A surface that mixes charged side chains with exposed backbone poses a problem of placement. Polar groups give up water when a partner covers them, and the partner must repay that cost with salt bridges and hydrogen bonds at suitable distances. The site considered here, on 4-carboxymuconolactone decarboxylase, is such a surface, with arginines and acidic residues spread over helices and their connecting loops. The binder is a 73-residue miniprotein with two helices.

Target sequence: MTYQSPNASAPKTGAPNSGESRLERGKRALAEIDGEAGRNVIAALADIAPDFANYVFEFPFGDIYSRPGLDLRSREIATIAALTAMGTATPQLKVHIEAGLNVGLTRDEITEIIIQMAVYAGFPAALNGLFAAKDVFAARFPVQKGPSDIRSGVQAGARS

Starting binder sequence: GLTPAERADILKDMRDEKIRQRHISRRIAELKQMLKDAGNDTDKRAELKELIANNNKSLAAHIKFYNKLAGEL

A model of the two together, with the target as the first chain:
Amino acid sequence: MTYQSPNASAPKTGAPNSGESRLERGKRALAEIDGEAGRNVIAALADIAPDFANYVFEFPFGDIYSRPGLDLRSREIATIAALTAMGTATPQLKVHIEAGLNVGLTRDEITEIIIQMAVYAGFPAALNGLFAAKDVFAARFPVQKGPSDIRSGVQAGARS
Amino acid sequence: GLTPAERADILKDMRDEKIRQRHISRRIAELKQMLKDAGNDTDKRAELKELIANNNKSLAAHIKFYNKLAGEL
């Protein structure tokens, strides 16, 4: 049996696609997902596990997410579903809910993904996922409250 | 120059970038249709405008990377 290292996909790219290494490709993919939350997590590990940060760029994002066979939005749908169903990785679920928004999922679509997991992982996992989404939505879209949405010519910020 | 293998890799990456551009363009069109359909829901309109802007930025980045690869041929 021919065992290969963790990078057992095609040898690399030691001579990468002429424009980009796995690390560069992973950083570009993560930037598109906008991993402000994800970048913060990775940066927070740099002092104790700098190599792990590189692994996160190279394999999940550089190798897997960058494969062209599934678009990035569909990949985040799958990731949100998987993390909701696992139920044990709420911080990572929140990172990927934010990533889903960044790649074009709407709040309603993310909510539907999580609701669907009640069928497969039970109501507790789905409820925890919905609360995680609620936290991300509130942070990302701090919005108009009820009646004040009755927009008229009245300039609430007369200072403009 | 480029070896034949390096050129083939660049050509493959350029095709992959076109695929990504197509997916992003399709999503932008979908989001724009949702925005058209949102009517006077200011909260939903604000969300959709932000998502469209983010996806336009992503599309531009993929176009730029495609052009970079093309310049390497």

All structures and effects on binding described here are computed predictions rather than measurements. Each candidate is made from the working design, the best so far, and compared with it.

## Candidate 1: E17D+E72N

Predicted affinity is essentially unchanged by E17D+E72N. In the binder's first helix, E17 forms a salt bridge with target R28 that the shorter aspartate does not maintain. In the second helix, position 72 loses a marginal contact with target S18, and the binder shifts. Neither contact appears essential, and the starting sequence remains the working design.

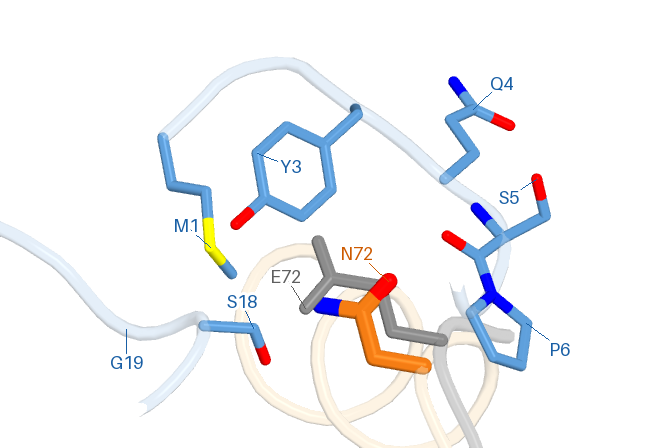
E72N near target S18 and G19, with the old side chain gray, the new one orange and target residues blue. Here and below, any dashes link polar atoms that lie close in one sampled model; only those that persist from model to model count as bonds in the text.

## Candidate 2: E50Y

E50Y is predicted to be helpful and enters the working design. The glutamate, on the second helix, pairs with target R140. Tyrosine hydrogen-bonds to that arginine and lies against both it and target F141. The gain plausibly comes from adding packing while keeping a polar link.

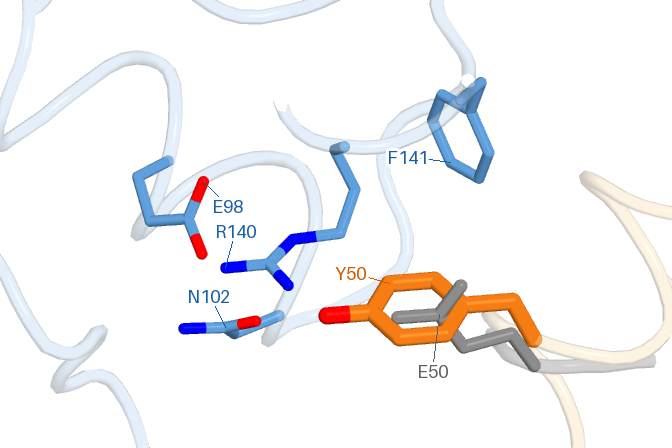
E50Y beside target R140 and F141.

## Candidate 3: F65I

With F65I the modelled interface deteriorates, so phenylalanine stays. Its ring, late in the second helix, rests against target E20 and R28, whereas isoleucine reaches only R28. Even charged residues offer hydrocarbon surface, which a broad ring probably covers better than a short, branched side chain.

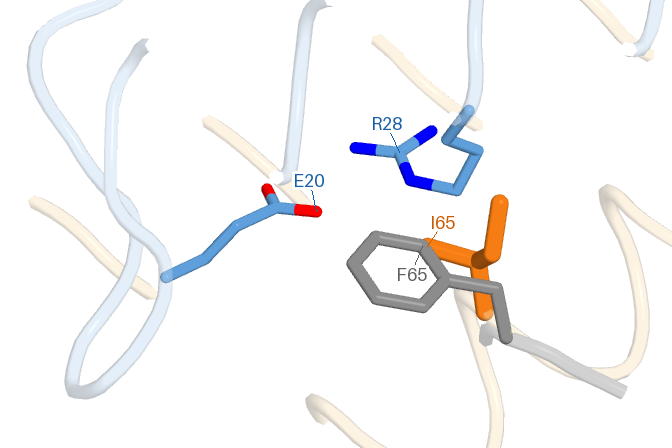
F65I with target E20 and R28.

## Candidate 4: R27D+S58I

Predicted affinity falls steeply with R27D+S58I. Binder R27, on the first helix, lies along target R73 despite their like charges, hydrogen-bonds to the backbone of target G104 and pairs with target E109. Binder S58 touches target E32. The candidate cannot be placed reliably on the target, and this pair alone does not show which replacement is responsible.

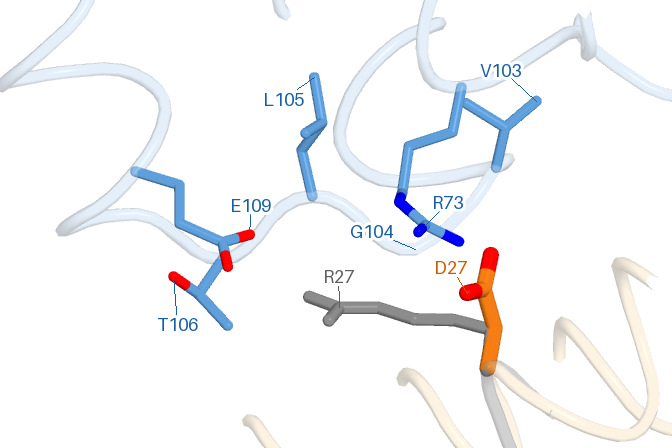
R27D, overlaid on the earlier design's pose, near target R73, G104 and E109.

## Candidate 5: D16S

D16S is predicted to be harmless, but offers no advantage and is not kept. Either side chain at this first-helix position rests against target P68, suggesting that the charge matters little. The binder shifts, and its R20 gains a hydrogen bond to the backbone of target R67.

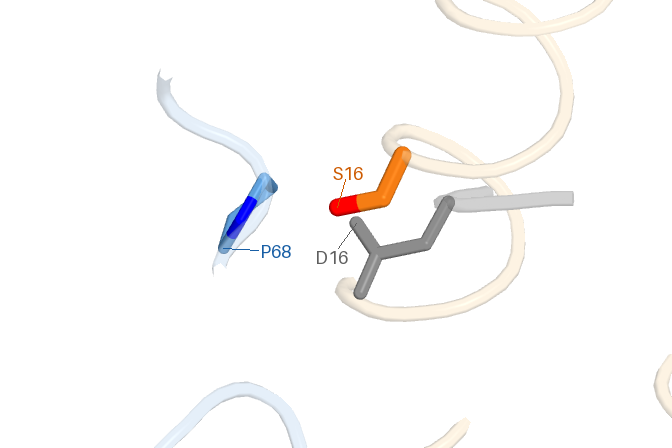
D16S next to target P68.

## Candidate 6: R27Y

R27Y underperforms badly in silico, leaving no dependable binding geometry. Tyrosine could in principle stack on target R73, but it cannot reproduce the salt bridge to target E109, and its rigid ring may fit poorly where a flexible chain reaches the backbone.

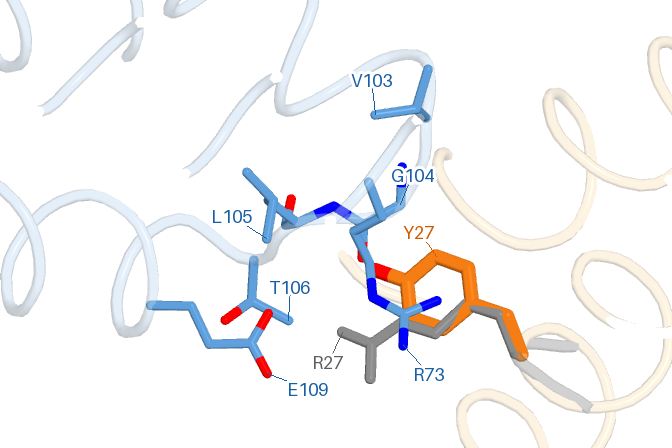
R27Y, superimposed on the earlier design's pose, with target R73, G104 and E109.

## Candidate 7: R27D

On its own, R27D is predicted to be very harmful. Again the binder has no reliable placement. Aspartate would remove the hydrogen-bond donor for target G104 and bring negative charge toward target E109. This replacement suffices to explain candidate 4, leaving the effect of S58I unknown.

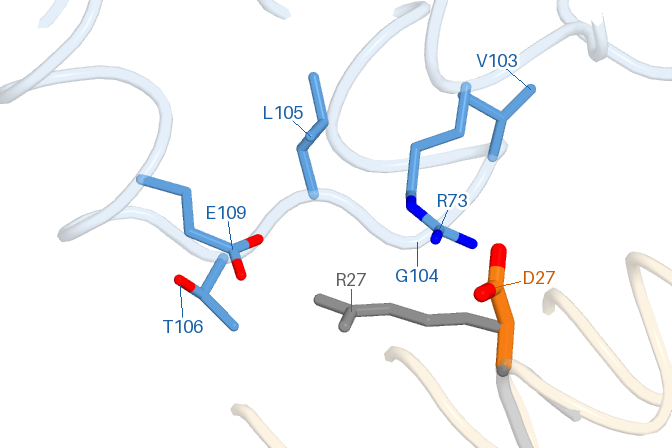
R27D, laid onto the earlier design's pose, among target R73, G104 and E109.

## Candidate 8: S58R+E72K

The modelled interface improves with S58R+E72K, and both replacements are carried forward. Where serine merely touches target E32, R58 forms a salt bridge with it and extends to target V103, packing there and hydrogen-bonding to its backbone. Binder N54 also gains a hydrogen bond to the backbone of target N102. Position 72 has no steady contact before or after, so R58 is the likelier contributor, although it is not tested alone.

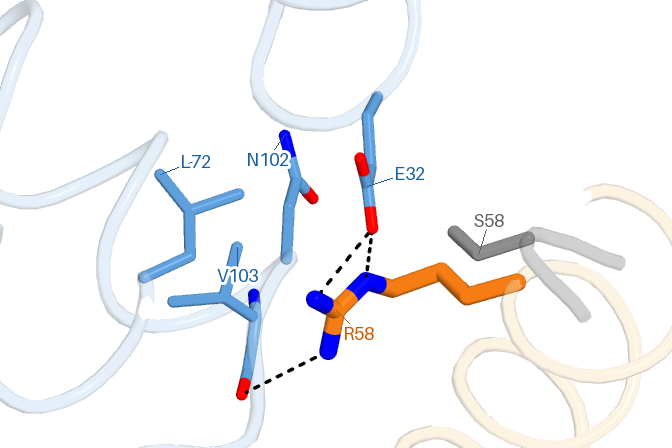
S58R with target E32, N102 and V103.

## Candidate 9: K12M+R27P

Predicted affinity falls with K12M+R27P. Binder position 12 loses a glancing contact with target P68, while proline keeps only a trace of the arginine's contact with target R73 and may also strain the first helix. The binder shifts and picks up contacts elsewhere, including I19 against target P68, but its R58 loses the hydrogen bond to target V103.

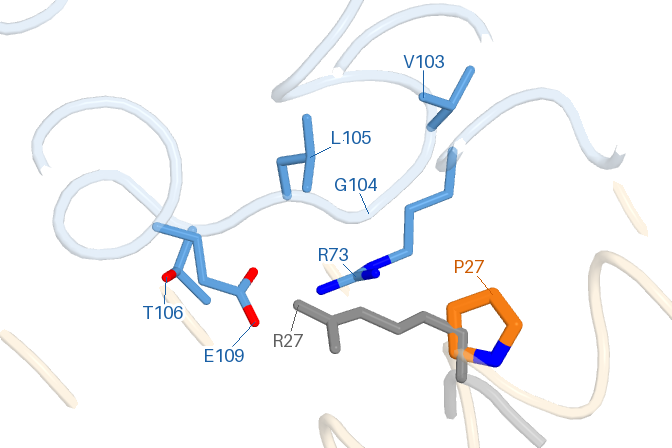
R27P near target R73, G104 and E109.

## Candidate 10: E47D

The modelled interface deteriorates sharply with E47D. From the second helix, E47 packs against target T106, R107 and F141, and engages both the backbone and the charged group of R107. Aspartate retains the salt bridge and the F141 contact but loses the rest. As the binder moves, its D43 parts from target R107 and its Y50 from target F141. Charge alone seems insufficient: glutamate's extra methylene probably provides the reach to the backbone.

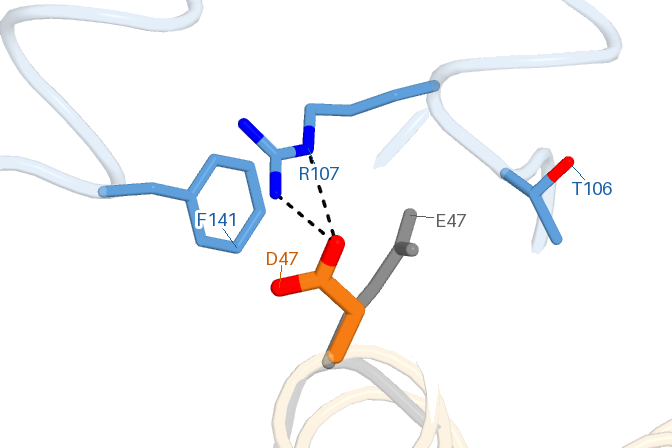
E47D beside target T106, R107 and F141.

## Candidate 11: R27A

R27A is predicted to be harmful. Alanine only grazes target V103, giving up the links to target G104 and E109, and in the shifted complex binder R58 loses its backbone hydrogen bond. The penalty is smaller than for tyrosine or aspartate, suggesting that those residues add a mismatch of shape or charge to the loss of arginine.

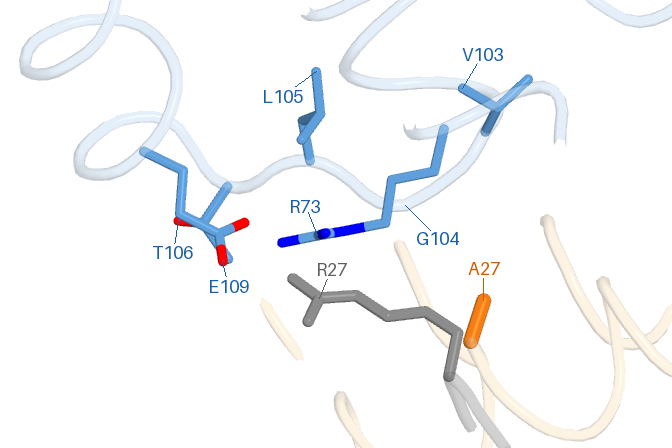
R27A with target V103, G104 and E109.

## Candidate 12: L31Y+N54Y

L31Y+N54Y underperforms by a wide margin in silico. Binder L31 lightly touches target G104 and T106, and binder N54 hydrogen-bonds to the backbone of target N102. With both tyrosines, no trustworthy arrangement emerges. The rings may crowd this stretch of the target, but their separate effects are unresolved.

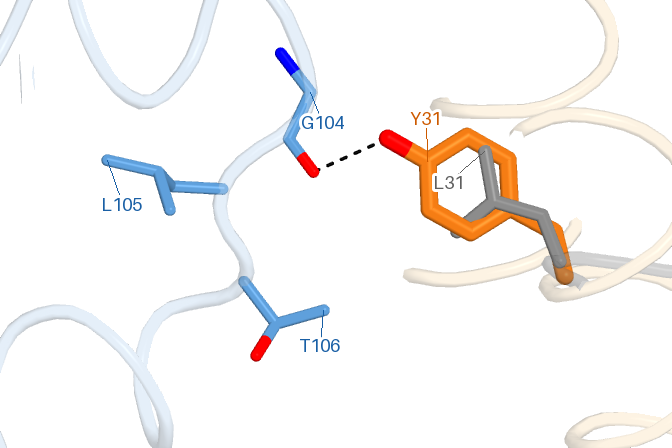
L31Y near target G104, L105 and T106.

## Candidate 13: K12M+E47Y

A large fall in predicted affinity follows K12M+E47Y, and the binder's placement becomes uncertain. Binder K12 has only a slight contact with target P68 to lose, whereas E47 holds target R107 by both side chain and backbone. Together with E47D, this points to position 47 as the probable cause.

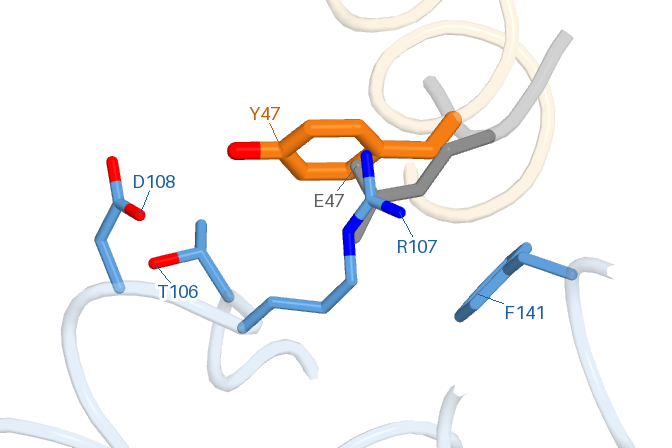
E47Y among target T106, R107 and F141.

## Candidate 14: R20Y+E30Y

R20Y+E30Y, both on the first helix, is predicted to be strongly harmful. Y20 preserves the hydrogen bond to the backbone of target S66 and adds packing against target S66 and P68. Y30 gives up the salt bridge with target R73 and scarcely reaches target E109. New packing by binder I19 and M34 does not compensate. The lost charge pair is a plausible cause, though neither replacement is isolated.

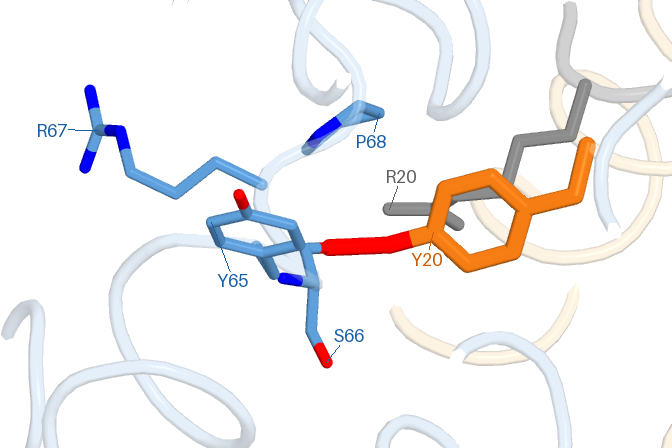
R20Y alongside target S66, R67 and P68.

## Candidate 15: K12V+N55Q

Predicted affinity rises with K12V+N55Q, which becomes the working design. On the second helix, N55 only skims target N102, V103 and G104. The longer glutamine hydrogen-bonds to the N102 backbone and packs against the other two. Binder V12 makes no steady contact, so the added reach at 55 is the more apparent explanation, without excluding a contribution from valine.

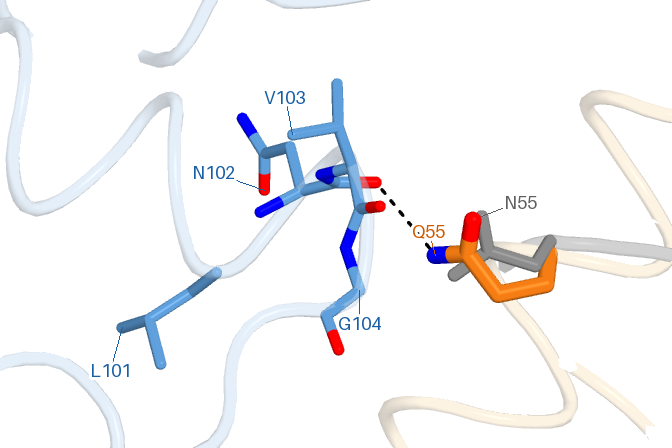
N55Q with target N102, V103 and G104.

## Candidate 16: D16S+Q55L

In silico, D16S+Q55L underperforms the working design. Leucine still packs against target V103 and G104 but cannot hydrogen-bond to target N102, while serine loosens the contact with target P68. Since D16S alone is neutral in an earlier background, the loss probably reflects the missing glutamine amide.

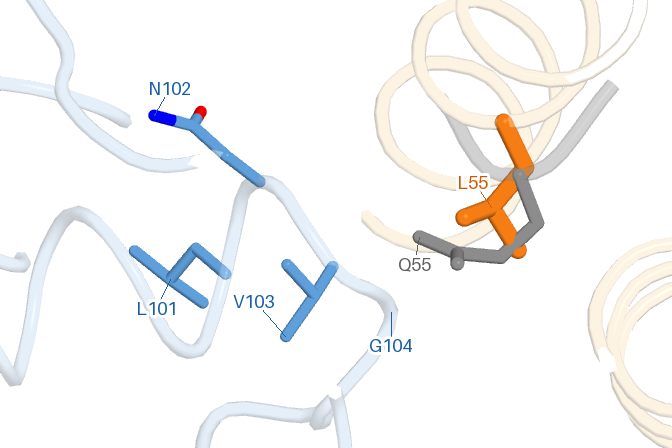
Q55L beside target N102, V103 and G104.

## Candidate 17: Y50E

The reversal Y50E leaves predicted affinity about level, and tyrosine is retained. Glutamate restores the salt bridge to target R140 and now also touches target F141, which it does not in the starting design. That may explain why the tyrosine's advantage in candidate 2 is not seen here.

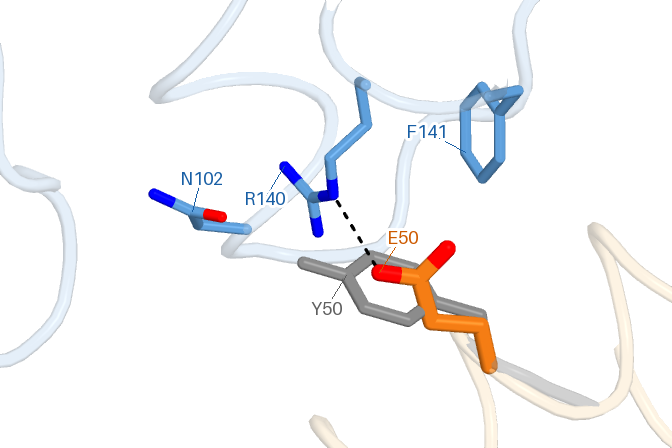
Y50E next to target R140 and F141.

## Candidate 18: R27N+L51K

With R27N+L51K the modelled interface deteriorates severely. N27 makes only faint contact with target D71, R73 and V103. Binder L51 packs against target L101 and T106, whereas lysine hydrogen-bonds to the backbones of target L101 and L105 and lies against L105 and T106. The binder shifts, separating its E30 from target R73 and its D13 from target S18. Losing R27 is costly elsewhere, and partly burying a lysine may add to the penalty.

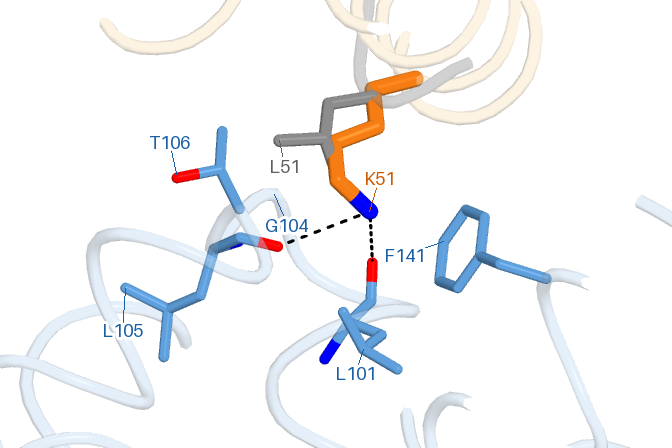
L51K among target L101, L105 and T106.

## The resulting design

The best design overall is candidate 15, which carries K12V+E50Y+N55Q+S58R+E72K. It far outperforms the start in silico, and its interface is predicted with confidence.

Final binder sequence: GLTPAERADILVDMRDEKIRQRHISRRIAELKQMLKDAGNDTDKRAELKYLIANQNKRLAAHIKFYNKLAGKL

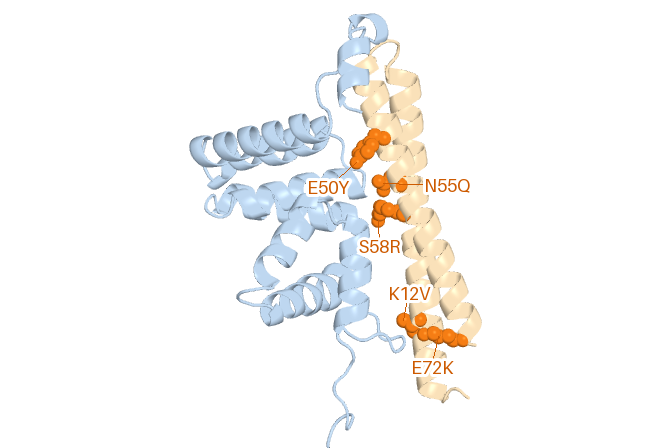
The whole final complex, with the target pale blue, the binder pale orange and side chains that differ from the start as orange spheres.

The predictions favor long polar side chains that reach the target's backbone from N102 to R107. The clearest cases are binder R27, joining target G104 and E109, and binder E47, engaging target R107 through both backbone and charge. Glutamine at 55, facing target N102, and arginine at 58, facing target E32, fit the same preference for reach, although their evidence comes from paired replacements. With the same caution, the predictions favor keeping binder E30 opposite target R73 and binder L51 against target L101 and T106.

Around these positions, phenylalanine is preferred to isoleucine at binder position 65, and position 50 accepts tyrosine or glutamate in the final background, where both contact target R140 and F141. Binder positions 12, 16, 17 and 72 appear more tolerant. The changes to avoid are replacing R27, shortening E47 even with its charge preserved, removing the amide at 55, and introducing tyrosine pairs at 20 and 30 or at 31 and 54. In these models, extra packing elsewhere does not make up for losing the central polar contacts.